Designing a minibinder against a Myxococcia Roadblock/LAMTOR2 domain protein

This site poses a mixed chemical problem. Long, positively charged side chains surround an aromatic ring on a helix, while neighbouring loops offer acidic side chains and backbone polar groups. A binder has to cover the greasy surfaces without burying polar groups unpartnered.

The target is a Roadblock/LAMTOR2 domain-containing protein from Myxococcia, possibly just one domain of it: MDFRDHLQKIAEGVDGTLFATLMGYDGVAVAEFQADTNGEAQIDVPSLLVEYSAVLAQITRNASPDAGKLEELSMKSERLTTIIRPVSQEYFLALALRPEANAGKGRYLLRINAPKIQQDLH

The starting design is a 74-residue minibinder: MSEIERELEIARRDRRQAEASLAFFEEVLAEAKAAGGDNEREIRLLEADVQYYKDQIAYLDREIARLEALVRQQ

Predicted complex (target, then binder):
């Protein structure tokens, strides 16, 4: 089993993917896949995701028992769409896309692959 | 470009993205229904995704119309 191969397949499933990662809430990536930008200006997505991991850790730690666990978070900004899906208490999947990319497909691919990755994490 | 014109450009981009997402989920939903079997939960989730993007498109159509009217008043 190779987490990078899983991330590569997810990323290649959506035209416009910039970055995919399996990351801990401590900001440490288990695996990552960087898409080829063909010389276009690059957003430092890994650094952004480390910052996001700290916020996600707070959300998870302070989650309301009535609302239950976070299942999905999408952040749409001017030049980046980021889709996040928790896979365990310790890890989440993240997919960073160009704003024009098919975000619904990204959401779907994360949803169907998260249980597979969770099984491999034990 | 004015702020209104920038908002209109963003709304139009978002509508195109929502259309692409809707088309994708409609295709996957049709495939799931045709396959049959033990996939009722999957079908419910796909139907919710389809409805979500239909609602987003309806909202964006209203926003685009509003913004187009404001641009004409400039």
């Amino acid at each position: 089993m190779d987490f990078r191969d899983h991330l590569q397949k997810i990323a290649e499933g959506v035209d416009g993917t910039l970055f995919a990662t399996l990351m801990g809430y401590d900001g440490v990536a288990v695996a990552e896949f960087q898409a080829d930008t063909n010389g276009e200006a690059q957003i430092d997505v890994p650094s952004l995701l480390v910052e996001y991991s700290a916020v996600l850790a707070q959300i998870t730690r302070n989650a309301s028992p009535d609302a239950g666990k976070l299942e999905e978070l999408s952040m749409k900004s001017e030049r980046l769409t980021t889709i996040i899906r928790p896979v365990s208490q310790e890890y989440f999947l993240a997919l960073a896309l160009r704003p024009e990319a098919n975000a619904g497909k990204g959401r779907y691919l994360l949803r169907i692959n998260a249980p597979k990755i969770q099984q491999d994490l034990h | 470009m004015s702020e209104i014109e920038r908002e209109l450009e963003i709304a139009r981009r978002d509508r195109r993205q929502a259309e692409a997402s809707l088309a994708f989920f409609e295709e996957v939903l049709a495939e799931a229904k045709a396959a049959g079997g033990d996939n009722e939960r999957e079908i419910r989730l796909l139907e919710a995704d389809v409805q979500y993007y239909k609602d987003q498109i309806a909202y964006l159509d209203r926003e685009i119309a509003r913004l187009e009217a404001l641009v004409r008043q400039q």

Every structure and binding effect described here is predicted by computation, and none is measured. The binder meets the target through its first and second helices. Each trial makes one or more swaps in the binder and is compared with the working design, the best so far.

Trial 1. Q: What is the call on p.Val28Glu: keep, cut, or indifferent? A: Cut; predicted binding worsens. The binder's Val28, on the first helix, rests against the target's Tyr108. With glutamate there, no reliable model of the complex emerges. A likely reason is that a carboxylate is costly to strip of water and makes a poor substitute for hydrocarbon against an aromatic ring.

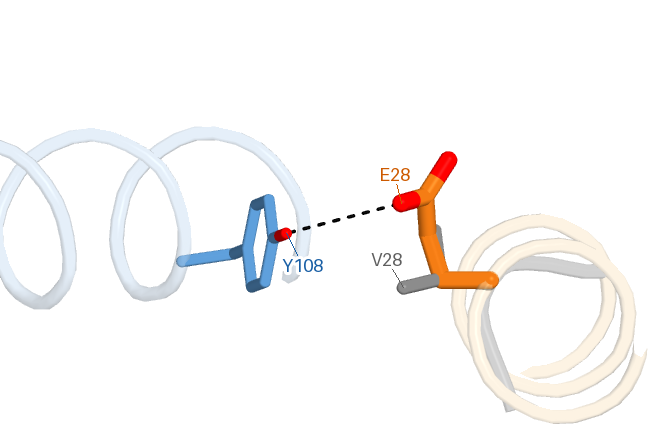
The p.Val28Glu swap beside target Tyr108, with the old side chain gray, the new one orange and target residues blue. Here and below, any dashes link polar atoms that lie close in one sampled model; the text follows the consensus of the predictions, so the two can differ.

Trial 2. Q: Verdict on p.Ala20Met + p.Ala32His? A: Beneficial, by prediction, and both swaps enter the working design. On the first helix, Met20 keeps alanine's backbone hydrogen bond to the target's Asn102 and adds side-chain packing against that residue. Further along, His32 grazes the target's Tyr108, where alanine made no lasting contact. The longer side chains plausibly extend the covered surface, though their separate contributions are unknown.

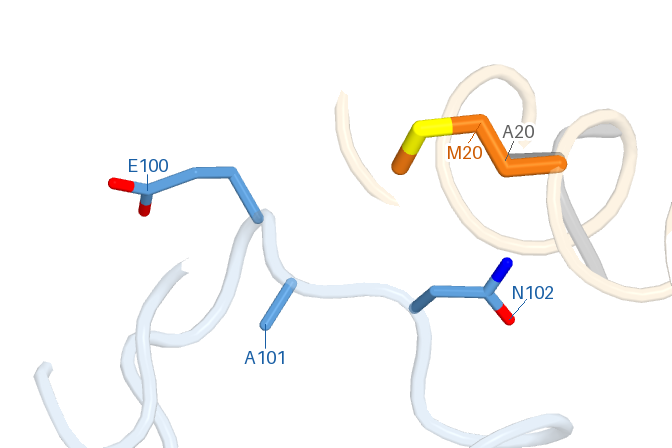
The p.Ala20Met swap near target Glu100, Ala101 and Asn102.

Trial 3. Q: Would I regret ordering p.Ser21Ala + p.Phe24Tyr + p.Asp49Glu? A: Probably; modelled binding gets worse. The binder's Ser21 hydrogen-bonds to the target's Asn102 and Gly104 backbone, whereas alanine, lacking the hydroxyl, only brushes them. Tyr24 lies against target Lys105 and Tyr108, as phenylalanine does. On the second helix, Glu49 keeps aspartate's salt bridge to target Arg107 but loses the one to Arg111.

The binder's Gln17 also trades packing on target Ala103 for hydrogen bonds to Lys76 and the backbone of Pro99 and Ala101. These gains apparently fail to offset the losses, but no single swap can be blamed.

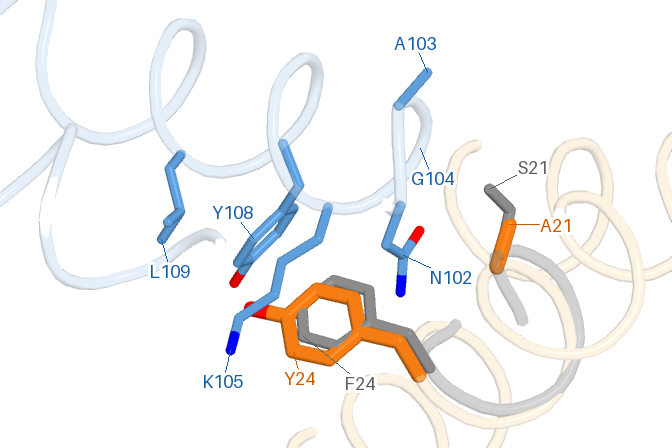
The p.Phe24Tyr and p.Ser21Ala swaps near target Asn102, Gly104, Lys105 and Tyr108.

Trial 4. Q: What is the expected effect of p.Met20Asp + p.Phe24Tyr + p.Tyr53Asp on binding? A: Negative. The variant has no dependable placement on the target. In the working design, Met20 covers target Asn102, Phe24 covers Lys105 and Tyr108, and the second helix's Tyr53 sits over Gly104 while hydrogen-bonding to Arg107. Tyr24 kept its packing in trial 3, so suspicion falls more on the aspartates, which replace broad surfaces with short, charged groups.

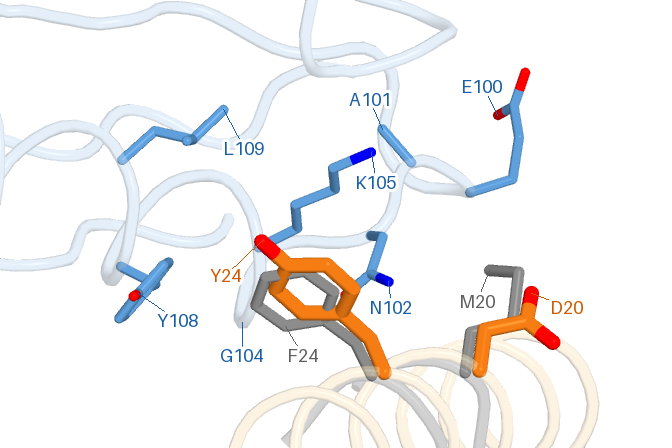
The p.Phe24Tyr and p.Met20Asp swaps near target Asn102, Lys105 and Tyr108.

Trial 5. Q: Does p.Phe24Gln compromise recognition of the target? A: Yes, predicted recognition suffers severely. The binder's Phe24 ring lies against the target's Lys105 and Tyr108, and with glutamine the docking becomes uncertain. This lone swap isolates the position's importance. A flat aromatic face probably suits the lysine's hydrocarbon stem and the tyrosine ring much better than a flexible amide does.

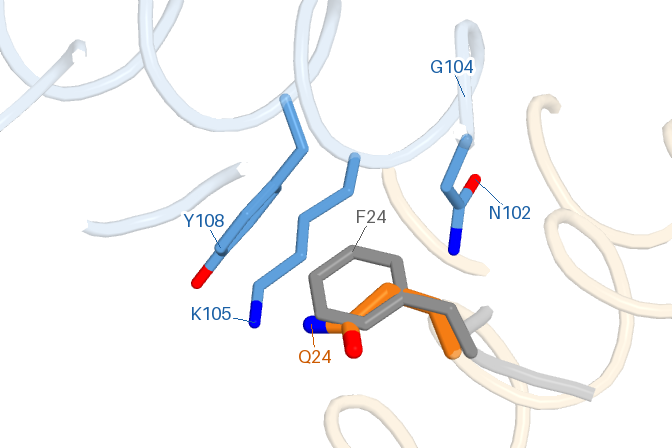
The p.Phe24Gln swap near target Gly104, Lys105 and Tyr108.

Trial 6. Q: Keep, cut, or indifferent on p.Asp49Asn? A: Cut; computed binding weakens. The binder's Asp49 forms salt bridges with the target's Arg107 and Arg111, while asparagine retains only a hydrogen bond to Arg107. The side chains are nearly the same shape, which points to charge as the missing ingredient. Glutamate's lost link to Arg111 in trial 3 suggests that length matters too.

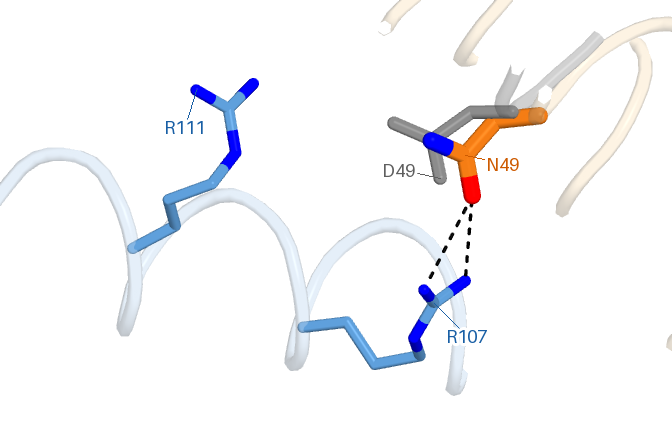
The p.Asp49Asn swap beside target Arg107 and Arg111.

Trial 7. Q: What is the verdict on p.Met20Phe + p.Ser21Arg + p.Leu46Phe? A: Strongly detrimental in the prediction, with no trustworthy bound arrangement. Before the swaps, the binder's Met20 and Ser21 engage target Asn102, Ser21 also bonds to the Gly104 backbone, and Leu46 on the second helix touches Tyr108. Arginine may be too large for serine's place and brings positive charge toward an already positive surface, but either new ring could also interfere.

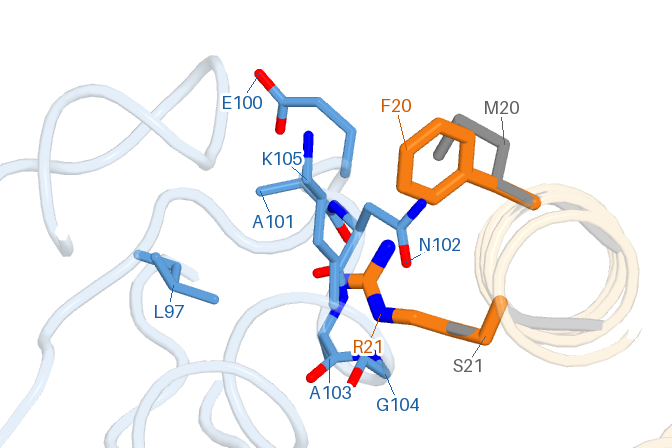
The p.Ser21Arg and p.Met20Phe swaps, overlaid on the earlier design's pose, near target Asn102, Ala103 and Gly104.

Trial 8. Q: Is p.Arg13Tyr + p.Phe25Met an order I would regret? A: Very probably; predicted binding gets far worse, and the complex cannot be modelled with assurance. On the first helix, Arg13 normally hydrogen-bonds to the backbone of target Glu78 and leans on Pro99, while Phe25 contacts Gly104 and Tyr108. Tyrosine may be unable to reproduce arginine's flexible reach, and methionine may fit differently from a ring. The trial cannot separate these explanations.

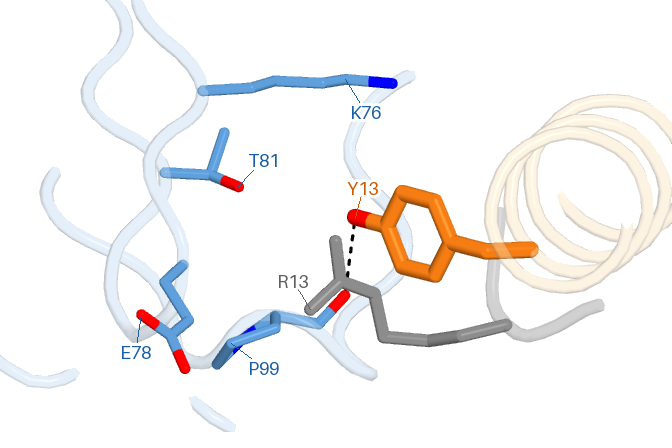
The p.Arg13Tyr swap near target Lys76, Glu78 and Pro99.

Trial 9. Q: What is the effect of p.Phe25Leu on modelled binding? A: Positive. Leu25 joins the working design, although it touches the target's Gly104 and Tyr108 more lightly than phenylalanine does. Meanwhile, the binder's Tyr53 gains a hydrogen bond to the Gly104 backbone. The compact, branched leucine may leave room for that tyrosine to settle. An aromatic ring thus appears dispensable at position 25, which leaves Arg13's loss a plausible culprit in trial 8.

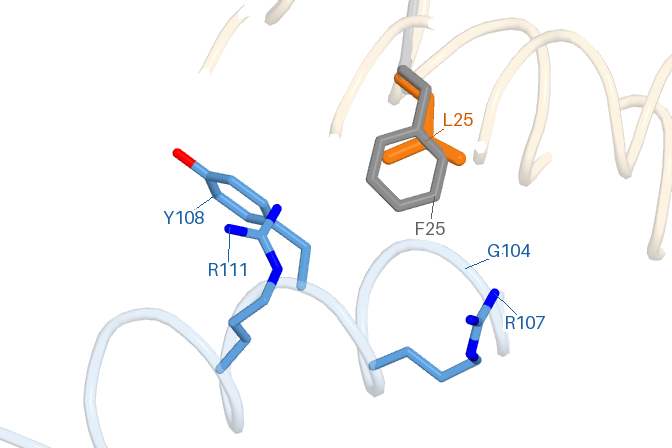
The p.Phe25Leu swap near target Gly104, Arg107 and Tyr108.

Trial 10. Q: Is recognition of the target compromised by p.Leu60Tyr? A: No, predicted recognition improves, and Tyr60 is carried forward. Neither leucine nor tyrosine at this position on the binder's second helix makes a persistent contact with the target, so the contacts do not explain the gain.

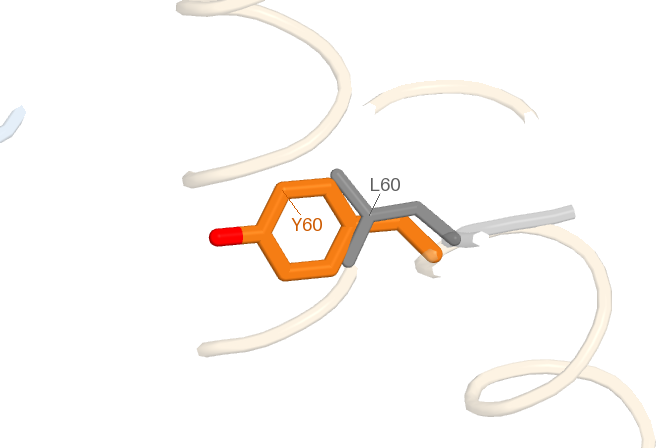
The p.Leu60Tyr swap, with no target residue close enough to be drawn.

Trial 11. Q: What is the call on p.Glu7Lys? A: Indifferent; predicted binding is essentially flat, so the working design retains Glu7. Neither side chain at this early position on the first helix holds a contact with the target. The neighbouring binder residue Arg6 gains a salt bridge to target Glu78, showing that a new ion pair need not bring an overall gain.

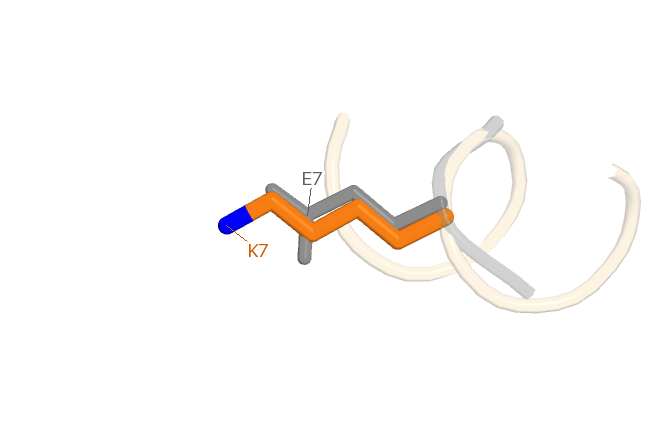
The p.Glu7Lys swap, with no target residue near enough to appear.

Trial 12. Q: Verdict on p.Ser21Gln + p.His32Ile? A: Highly detrimental to computed binding, with no convincing docked structure. The binder's His32 only skims target Tyr108, whereas Ser21 hydrogen-bonds to Asn102 and the Gly104 backbone. Position 21 is therefore the likelier source of trouble, though it is not isolated. Glutamine can form hydrogen bonds, but may be too long to make them so close to the target's main chain.

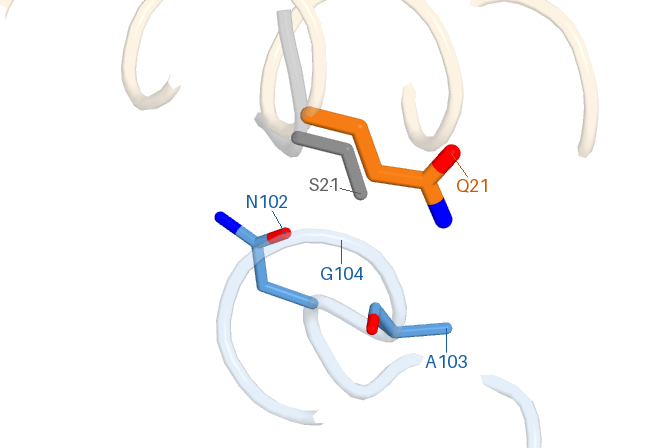
The p.Ser21Gln swap near target Asn102, Ala103 and Gly104.

Trial 13. Q: Would ordering p.Ser21Leu + p.Tyr52Phe + p.Tyr53Phe bring regret? A: Very likely; expected binding falls sharply, and the binder's placement is unresolved. Every swap removes a hydroxyl. In the working design, Ser21 bonds to target Asn102 and Gly104, Tyr53 bonds to Gly104 and Arg107, and the adjacent Tyr52 has only glancing contact with Arg107. Hydrophobic replacements may leave those polar groups covered but unsatisfied, and leucine adds bulk as well.

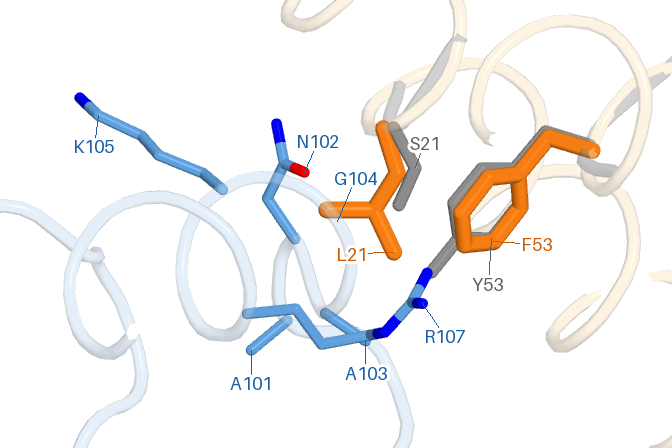
The p.Ser21Leu and p.Tyr53Phe swaps, laid onto the earlier design's pose, near target Asn102, Gly104 and Arg107.

Trial 14. Q: In brief, how does p.Gln17Trp + p.Ser21Phe affect predicted binding? A: Very negatively; no credible complex results. The binder's Gln17 ordinarily lies against target Glu100 and hydrogen-bonds to the Ala103 backbone. One helical turn away, Ser21 engages target Asn102 and Gly104. Large rings probably crowd this stretch and disrupt its hydrogen bonds, although either swap could be responsible.

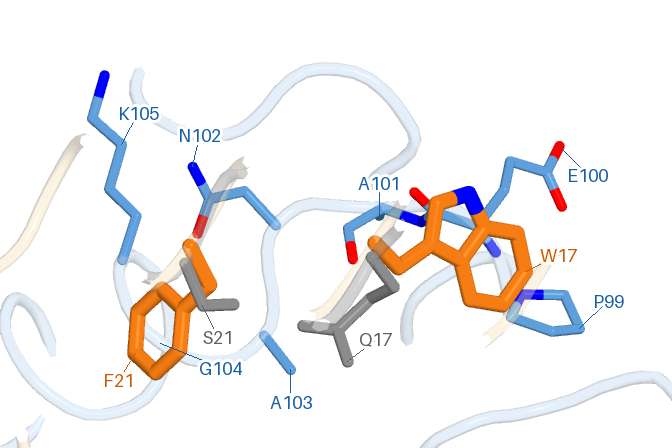
The p.Gln17Trp and p.Ser21Phe swaps, superimposed on the earlier design's pose, near target Glu100, Asn102, Ala103 and Gly104.

Trial 15. Q: Does p.Gln17Asp + p.Phe24Asp + p.Leu45Met compromise recognition? A: Yes, modelled recognition is badly compromised, and the docking is again in doubt. The swaps replace the binder's Gln17 against target Glu100 and Ala103, Phe24 against Lys105 and Tyr108, and the second helix's Leu45 against Arg111. Given trial 5, losing the ring at position 24 could be enough. Asp17 may also be repelled by Glu100, while methionine's effect is unknown.

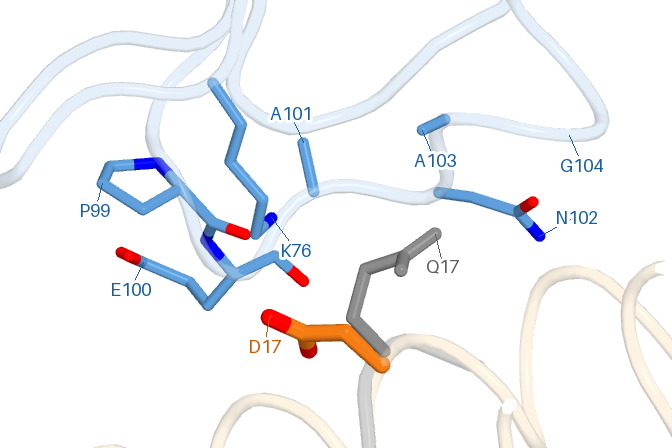
The p.Gln17Asp swap, placed on the earlier design's pose, near target Lys76, Glu100 and Ala103.

Trial 16. Q: Keep, cut, or indifferent on p.Glu27Gly + p.Arg41Glu + p.Leu46Asp? A: Keep all three; predicted binding improves. Binder positions 27, on the first helix, and 41, on the second, have no stable target contact before or after. Asp46 exchanges leucine's packing on target Tyr108 for a salt bridge with Arg111. Elsewhere, the binder's Arg6 pairs with target Glu78 and Leu25 settles against Gly104. An extra acid near the target's arginines is a plausible explanation, but no variant tests Asp46 alone.

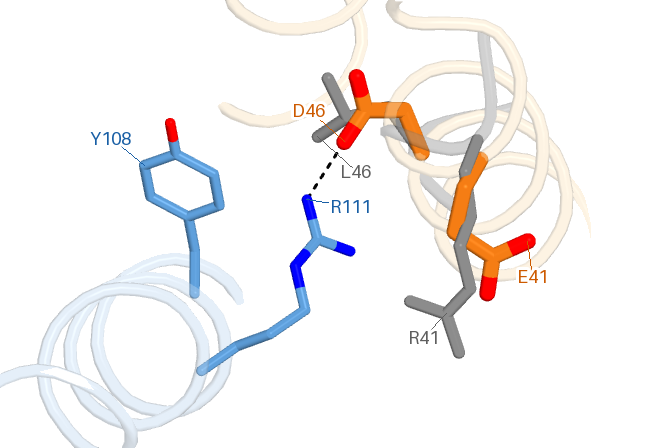
The p.Leu46Asp and p.Arg41Glu swaps, shown with target Tyr108 and Arg111.

The best design overall comes from trial 16 and carries p.Ala20Met + p.Phe25Leu + p.Glu27Gly + p.Ala32His + p.Arg41Glu + p.Leu46Asp + p.Leu60Tyr. It is predicted to bind far better than the starting design, with a confidently modelled interface.

Its sequence is: MSEIERELEIARRDRRQAEMSLAFLEGVLAEHKAAGGDNEEEIRLDEADVQYYKDQIAYYDREIARLEALVRQQ

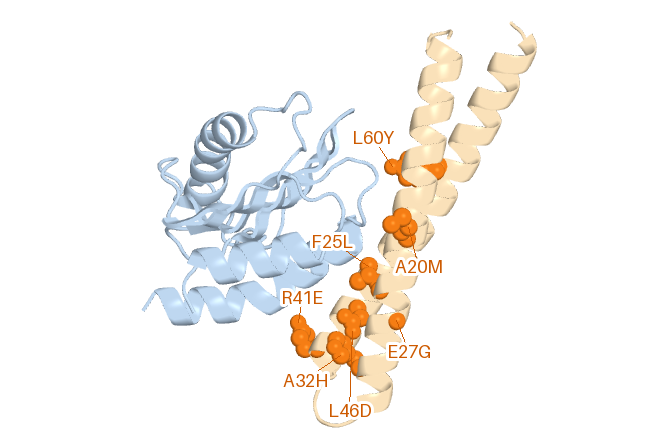
The whole final complex, with the target pale blue, the binder pale orange and side chains that differ from the start as orange spheres.

Against the target's Lys105 and Tyr108, the predictions favor an aromatic ring at binder position 24, with Val28 and His32 extending the cover over Tyr108. Beside the target's arginines they favor short acids: Asp49 pairs with Arg107 and Arg111, and Asp46 pairs with Arg111, which Leu45 also touches. Over target Gly104, they favor leucine rather than phenylalanine at binder position 25, alongside the hydrogen-bonding Tyr53.

Along the target's Glu100 to Gly104, the preferred binder residues are Gln17, Met20 and a small hydroxyl-bearing Ser21. Every variant lacking that serine fares worse, although each has other swaps too. Further along the site, binder Arg13 bonds to the backbone of target Glu78, Arg6 and Ile10 also contact that glutamate, and Asp14 pairs with target Lys76. Arg6 does sit near the like charge of target Arg79.

The clearest things the predictions disfavor are glutamine at binder position 24, glutamate at 28 and loss of charge at 49. More tentatively, they argue against bulk at 17 or 21 and against replacing Arg13 or Tyr53. They favor acids that can reach the target's arginines, with hydrophobic cover kept over the Tyr108 ring.